The target is a DUF302 domain-containing protein from Vibrionaceae.

Target sequence: MTTKIKRFLIATAILMNTQATFSAEEKVEQLGLFTNVGSACPFTIDQVYNAVEGEFVRARVKPSDNLLFNLNISVSCIAITNQAGNKTGYAVSYDIRYGTKMEGETNVLIETPQYGSMLVGGDGAGSSLFFINAIKNSTSSALTDFLKMTME

Starting minibinder: DEYTFYIKPYGKKKNYFLFIMALSRILKKEFGVEVIEVEKEKEDEYKLRLRKKNGKIISLRVSSKFGFDAKNKKDLKKILKEKLSDLLN

Computed backbone of the complex, before any changes:
Amino acid sequence: MTTKIKRFLIATAILMNTQATFSAEEKVEQLGLFTNVGSACPFTIDQVYNAVEGEFVRARVKPSDNLLFNLNISVSCIAITNQAGNKTGYAVSYDIRYGTKMEGETNVLIETPQYGSMLVGGDGAGSSLFFINAIKNSTSSALTDFLKMTME
Amino acid sequence: DEYTFYIKPYGKKKNYFLFIMALSRILKKEFGVEVIEVEKEKEDEYKLRLRKKNGKIISLRVSSKFGFDAKNKKDLKKILKEKLSDLLN
Repeated sequence: MTTKIKRFLIATAILMNTQATFSAEEKVEQLGLFTNVGSACPFTIDQVYNAVEGEFVRARVKPSDNLLFNLNISVSCIAITNQAGNKTGYAVSYDIRYGTKMEGETNVLIETPQYGSMLVGGDGAGSSLFFINAIKNSTSSALTDFLKMTME
Repeated sequence: DEYTFYIKPYGKKKNYFLFIMALSRILKKEFGVEVIEVEKEKEDEYKLRLRKKNGKIISLRVSSKFGFDAKNKKDLKKILKEKLSDLLN
């Protein structure tokens, strides 16, 4: 126990030493978190992971590398070009699935994607935010359903 | 090494995996039993491989068509304790 007592239990303690906080709570859920982002996307895997991880934090779900029970975010993109070959936008397909490892296999997703969508938008900075926010909101929906099923 | 008991998922019928996660938490907390593998055997049936406290491996099945009919989480805990306690302990 630190001399700063439980002051770090506020936002900073959650971010700095979540393991001690989780041990003290006993109620914090955890769930494996895996992301994959296609190279054609107008945003990076880090941007998607950070947005999704933020939803985990807000929902008080600890992201982990649990292969047995996990949430998978898969994003693929196709650039949209005009006849001159100039990029004018993107079609973004994402799915969010609960997954597990099956016997004899390394990683197999076993649920129908209920939280995925297909989006079309321009190639400007506002479009990347639009795409990321959609993925974030769908992640929030998945985590809400997870918490509702696991709550006492 | 396999014992076949069936449990129906409760709640709205939209995601068996969420029920399996809830069941997994109850098994761990109430019995010290770990789910070590989940397998989809049929369109509406999942097999869970469980490790008991004593290390023995057993199986439990989740199906929408057969099994103990828990109405909610509280009822599920009751069914597990009343009907499956000897198997799980």

All structures and binding outcomes here are computed predictions, with no assay behind them.

## Mutant 1: p.Val35Phe and p.Asp69Glu

Binder Val35, on the second strand, rests against target Leu68 and Phe69, while binder Asp69 sits in a loop with no lasting target contact. Predicted binding is essentially unchanged, so the starting sequence remains the working design. The new Phe35 touches only target Phe69, and Glu69 stays clear. Position 35 seems to have room for a larger hydrophobic group.

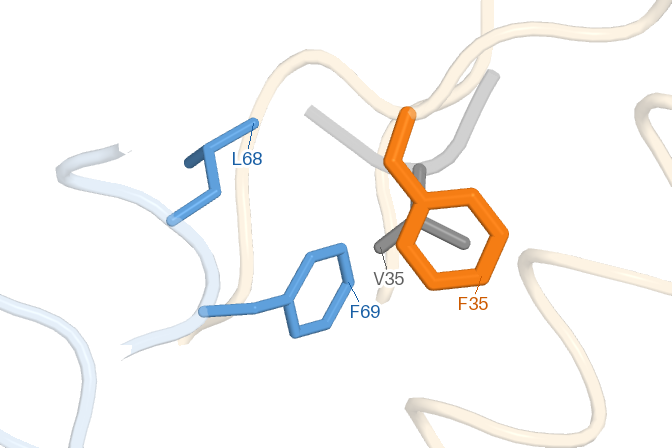
Binder p.Val35Phe beside target Leu68 and Phe69, with the old side chain gray, the new one orange and target residues blue. Here and below, any dashes link polar atoms that lie close in one sampled model; some don't hold up in repeat predictions, and the text doesn't count them.

## Mutant 2: p.Tyr16Phe and p.Glu39Lys

Binder Tyr16, in the first helix, grazes target Glu111, and binder Glu39, on the second strand, grazes target Met102. Predicted affinity rises sharply, and both swaps enter the working design.

Phe16 makes no persistent contact, but Lys39 lies against target Met102. Elsewhere, binder Tyr10 hydrogen-bonds to the backbone of target Met149 and binder Lys13 forms a salt bridge with target Asp145, while binder Ile20 leaves target Phe69. Lysine may suit the neighborhood of acidic target Glu103 better than glutamate does, but neither swap can be credited alone.

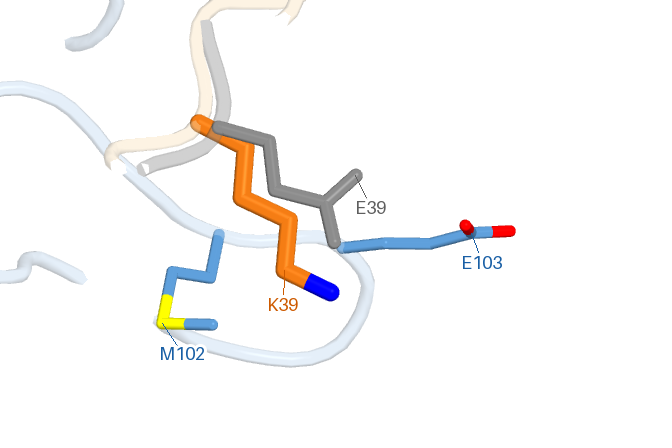
Binder p.Glu39Lys with target Met102 and Glu103.

## Mutant 3: p.Lys73Asn

Binder Lys73, in the second helix, hydrogen-bonds to the backbone of target Thr150 and forms a salt bridge with target Glu152. The swap is predicted to be deleterious and is dropped. Asn73 bonds to the backbone of target Met149 and Met151 and still touches Glu152, but a neutral amide cannot keep the salt bridge. That loss, along with binder Tyr10's hydrogen bond, probably outweighs the new bonds.

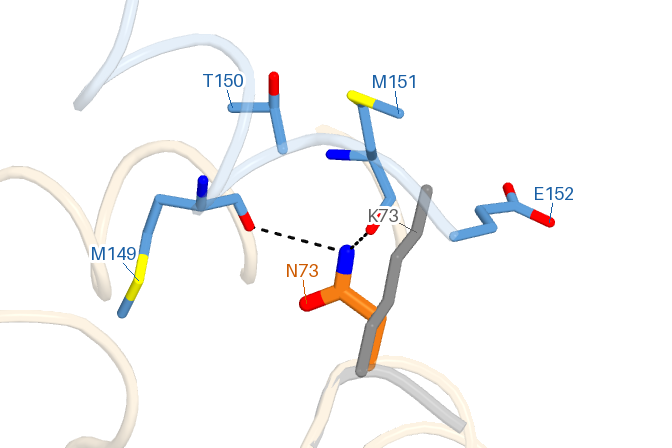
Binder p.Lys73Asn with target Met149 through Glu152, the old binder laid onto the new pose.

## Mutant 4: p.Asn15Tyr

Binder Asn15, in the loop before the first helix, only brushes target Tyr115 and Met149. The mutant is a far better predicted binder and becomes the working design.

Tyr15 settles against target Pro113, Asp145 and Met149 and hydrogen-bonds to Asp145, which binder Lys13 releases. Binder Ile20 regains target Phe69 and binder Glu37 reaches target Met102, though binder Met21 loses target Leu31. Tyrosine likely suits this mixed patch because its ring covers nonpolar surface while its hydroxyl can pair with a carboxylate.

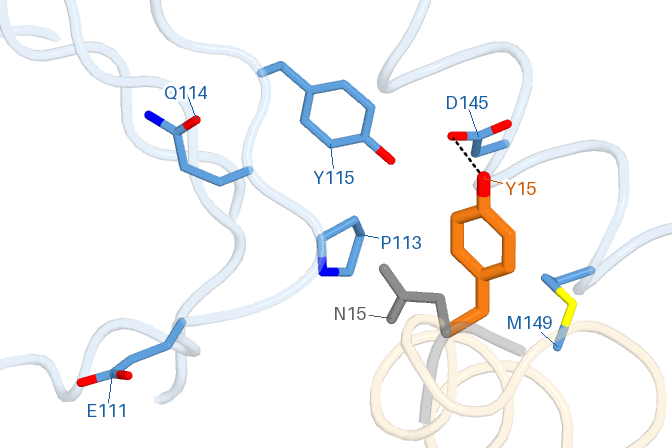
Binder p.Asn15Tyr among target Glu111, Pro113, Gln114, Tyr115, Asp145 and Met149.

## Mutant 5: p.Leu87Ile

Binder Leu87, late in the second helix, lies away from the target. The swap is predicted to be neutral and is not kept. Ile87 is equally uninvolved, as expected of a conservative change at a distance, although binder Val35 and Val38 pick up target Leu68.

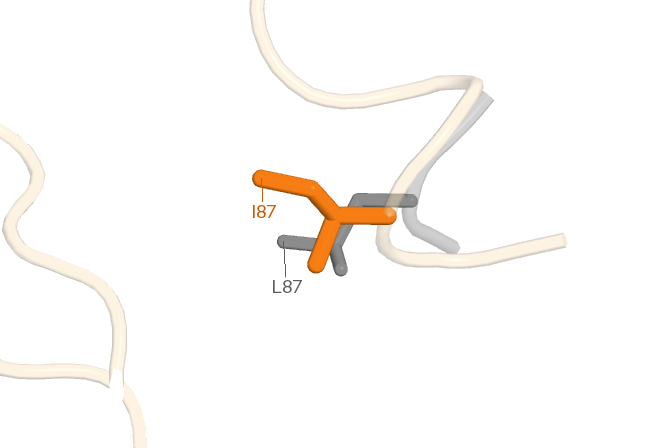
Binder p.Leu87Ile, with no target residue near enough to draw.

## Mutant 6: p.Phe17His

Binder Phe17, in the first helix, nestles among target Phe69, Tyr98, Gly99, Thr100 and Ile110. Predicted binding is severely reduced, and the swap is discarded. The mutant cannot be placed reliably on the target, so its contacts are unknown. A smaller, more polar ring is presumably a poor fit for this largely hydrophobic site.

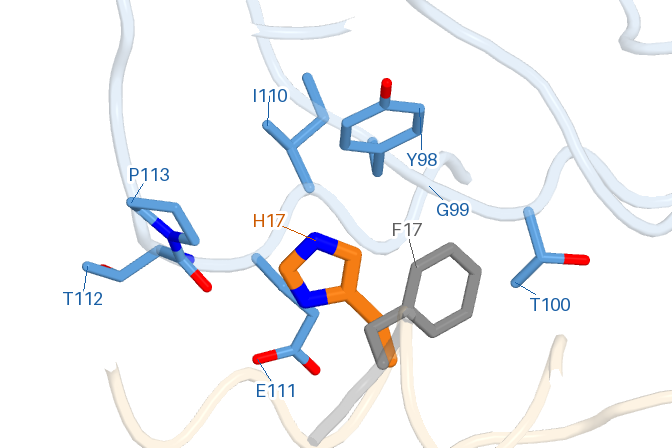
Binder p.Phe17His with target Tyr98 through Thr100 and Ile110 through Pro113.

## Mutant 7: p.Phe19Asn and p.Ile20Met

In the binder's first helix, Phe19 leans on target Met149 and Ile20 on target Phe69. Predicted affinity falls steeply, so the working design stands. Asn19 and Met20 only skim those same partners. Weaker hydrophobic packing is a plausible cause, though the blame cannot be divided between the swaps.

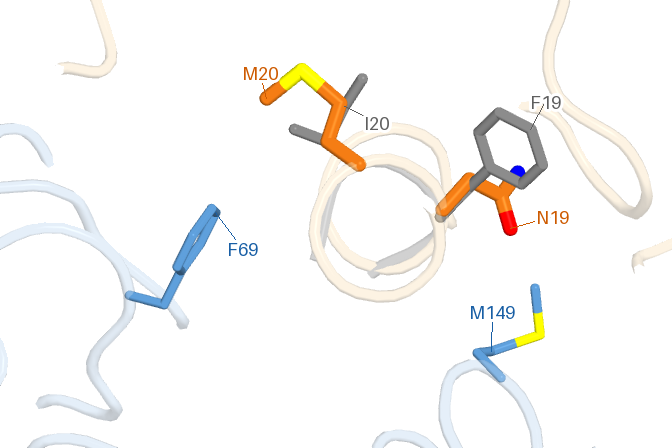
Binder p.Phe19Asn and p.Ile20Met with target Phe69 and Met149.

## Mutant 8: p.Ser24Val and p.Tyr46Thr

Binder Ser24, in the first helix, sits against target Phe69, and binder Tyr46, on the third strand, lightly touches target Ile110. The pair is predicted to be highly damaging and is rejected.

Val24 still meets target Phe69, but Thr46 makes no regular contact. Binder Tyr15, Phe17 and Ile20 lose target Met149, Gly99 and Phe69, respectively. The branched valine may crowd the helix, or removing the tyrosine ring may loosen the binder's fold.

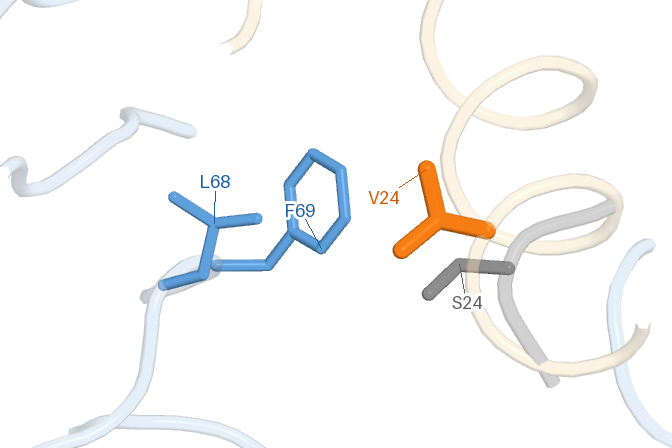
Binder p.Ser24Val beside target Leu68 and Phe69.

## Mutant 9: p.Asp69Lys

Binder Asp69 is the loop residue from mutant 1, still without a stable target partner. Predicted binding is improved, and the swap joins the working design.

Lys69 does not engage the target either. Binder Met21 recovers target Leu31, and binder Lys29 comes close to the like-charged target Lys27. These contacts do not clearly explain the gain. Longer-range attraction to acidic target residues is possible, and would fit the neutral prediction when glutamate kept the negative charge in mutant 1.

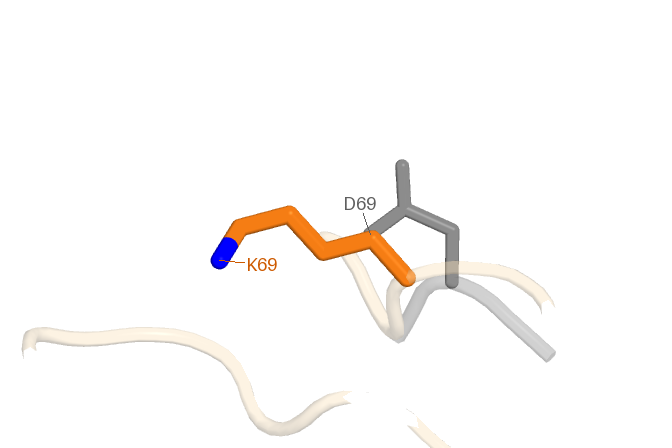
Binder p.Asp69Lys, with no target residue within drawing range.

## Mutant 10: p.Lys29Pro

Binder Lys29, in the first helix, holds its positive charge near target Lys27. The swap is predicted to be tolerated, without benefit, and is left out. Pro29 is off the target, while binder Arg25 gains a hydrogen bond to the backbone of target Gln30 and touches target Phe146. Relief from repulsion may be offset by proline's strain on a helix.

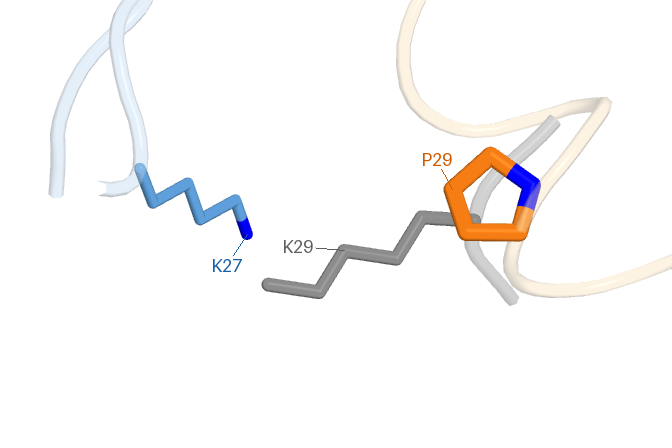
Binder p.Lys29Pro near target Lys27.

## Mutant 11: p.Val35Ser

By now, binder Val35 has only a glancing contact with target Leu68. The mutant is a much poorer predicted binder and is set aside. Ser35 holds no contact, and binder Glu37 loses target Met102. Such small changes hardly explain the drop. Since phenylalanine was tolerated in mutant 1, a hydrophobic residue here may help support the strand within the binder.

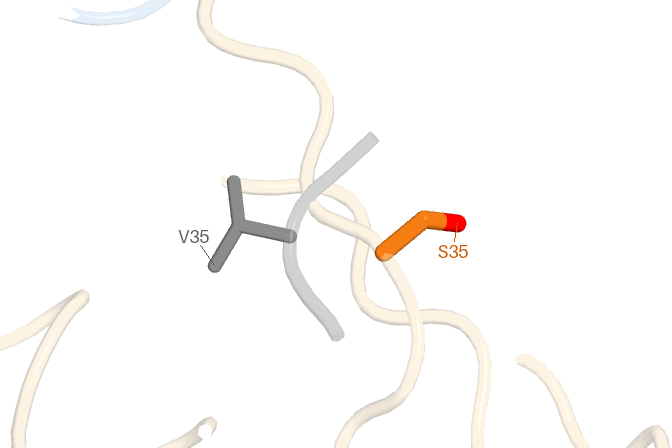
Binder p.Val35Ser, the old binder laid onto the new pose, with no target residue close enough to show.

## Mutant 12: p.Val35Ser and p.Lys39Ser

Binder Val35 grazes target Leu68, and binder Lys39 no longer has a consistent partner. Predicted binding is greatly reduced, and neither swap is kept.

The binder shifts on the target, with Ser35 out of contact and Ser39 just reaching target Glu103. Binder Met21 loses target Leu31, and binder Glu37 loses target Met102. Ser35 alone already causes a large predicted loss, so this says little about position 39.

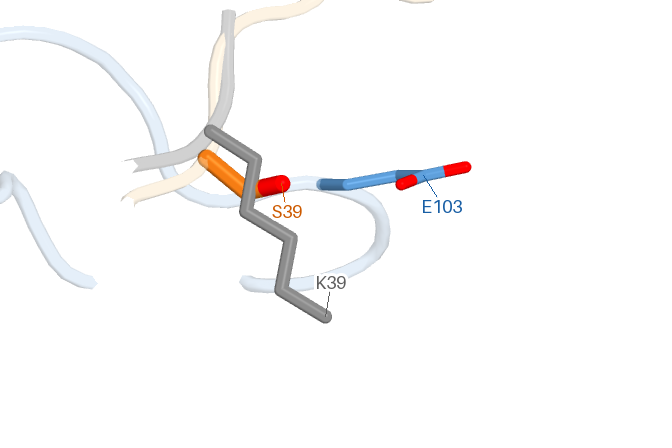
Binder p.Lys39Ser near target Glu103.

## Mutant 13: p.Ala22Met

Binder Ala22, in the first helix, fits against target Thr150. Predicted affinity falls, so alanine stays. Met22 touches both target Met149 and Thr150, but binder Tyr15 loses Met149 and binder Glu37 loses target Met102. The longer side chain probably disturbs a fit that was already close.

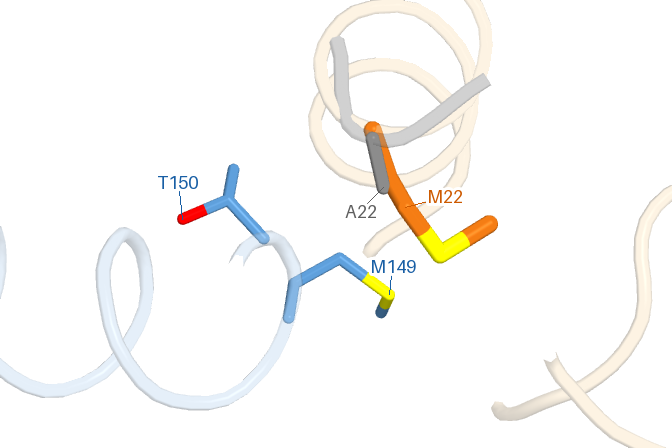
Binder p.Ala22Met against target Met149 and Thr150.

## Mutant 14: p.Ser24Thr and p.Asn72Gln

Binder Ser24 abuts target Phe69, while binder Asn72, in the loop before the second helix, has no regular partner. Together the swaps are predicted to be deleterious and are dropped. Thr24 keeps the contact and Gln72 adds none, so the cause is unclear. Threonine branches like the valine in mutant 8, hinting at crowding, but neither was tried alone.

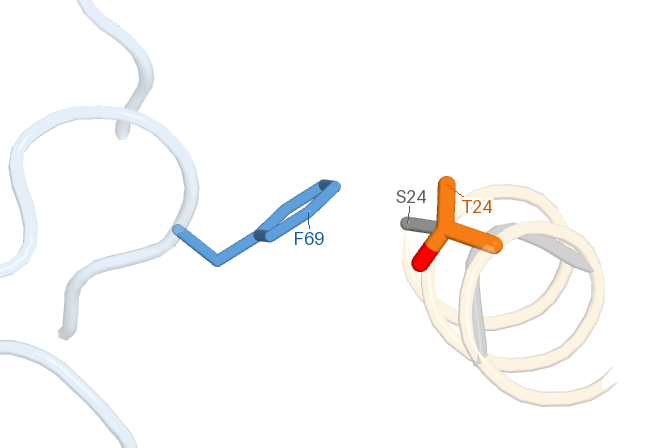
Binder p.Ser24Thr beside target Phe69.

## Mutant 15: p.Asn72Asp

Binder Asn72 is again free of lasting target contacts. Predicted binding is about the same, and the working design is retained. Asp72 also stays off the target, suggesting that this position accepts a similarly sized acidic residue.

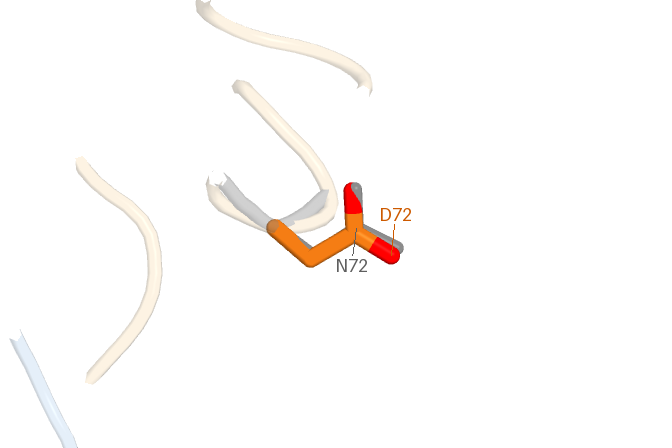
Binder p.Asn72Asp, the old binder laid onto the new pose, with no target residue near enough to appear.

## The resulting design

The best design overall is mutant 9, carrying p.Asn15Tyr, p.Tyr16Phe, p.Glu39Lys and p.Asp69Lys. It is a far better predicted binder than the start, and its interface is modelled with confidence.

Final sequence: DEYTFYIKPYGKKKYFFLFIMALSRILKKEFGVEVIEVKKEKEDEYKLRLRKKNGKIISLRVSSKFGFKAKNKKDLKKILKEKLSDLLN

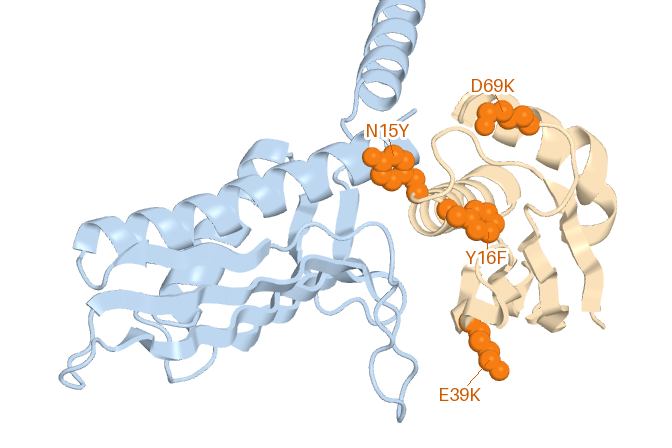
The whole final complex, with the target pale blue, the binder pale orange and side chains that differ from the start as orange spheres.

## What this target wants

The predictions favor a hydrophobic face on the binder's first helix. Phe17 occupies the site around target Phe69, Tyr98 and Ile110, while binder Leu18 and Met21 cover target Tyr98 and Phe146. Binder Phe19 and Ile20 are best left together, and small residues appear to suit binder positions 22 and, less certainly, 24.

Around that face, they favor binder Tyr15 spanning target Pro113, Asp145 and Met149, and binder Lys73 beside target Thr150 and Glu152. Binder Tyr10 adds a hydrogen bond to the backbone of target Met149, and binder Arg25 a salt bridge to target Glu29. Lysine is also favored at binder position 69, for unclear reasons, while Phe16 and Lys39 are supported only as a pair.

The predictions argue against a polar ring at binder position 17, bulk at 22, serine in place of a hydrophobic residue at 35, and trading the long, positive side chain at 73 for a short amide.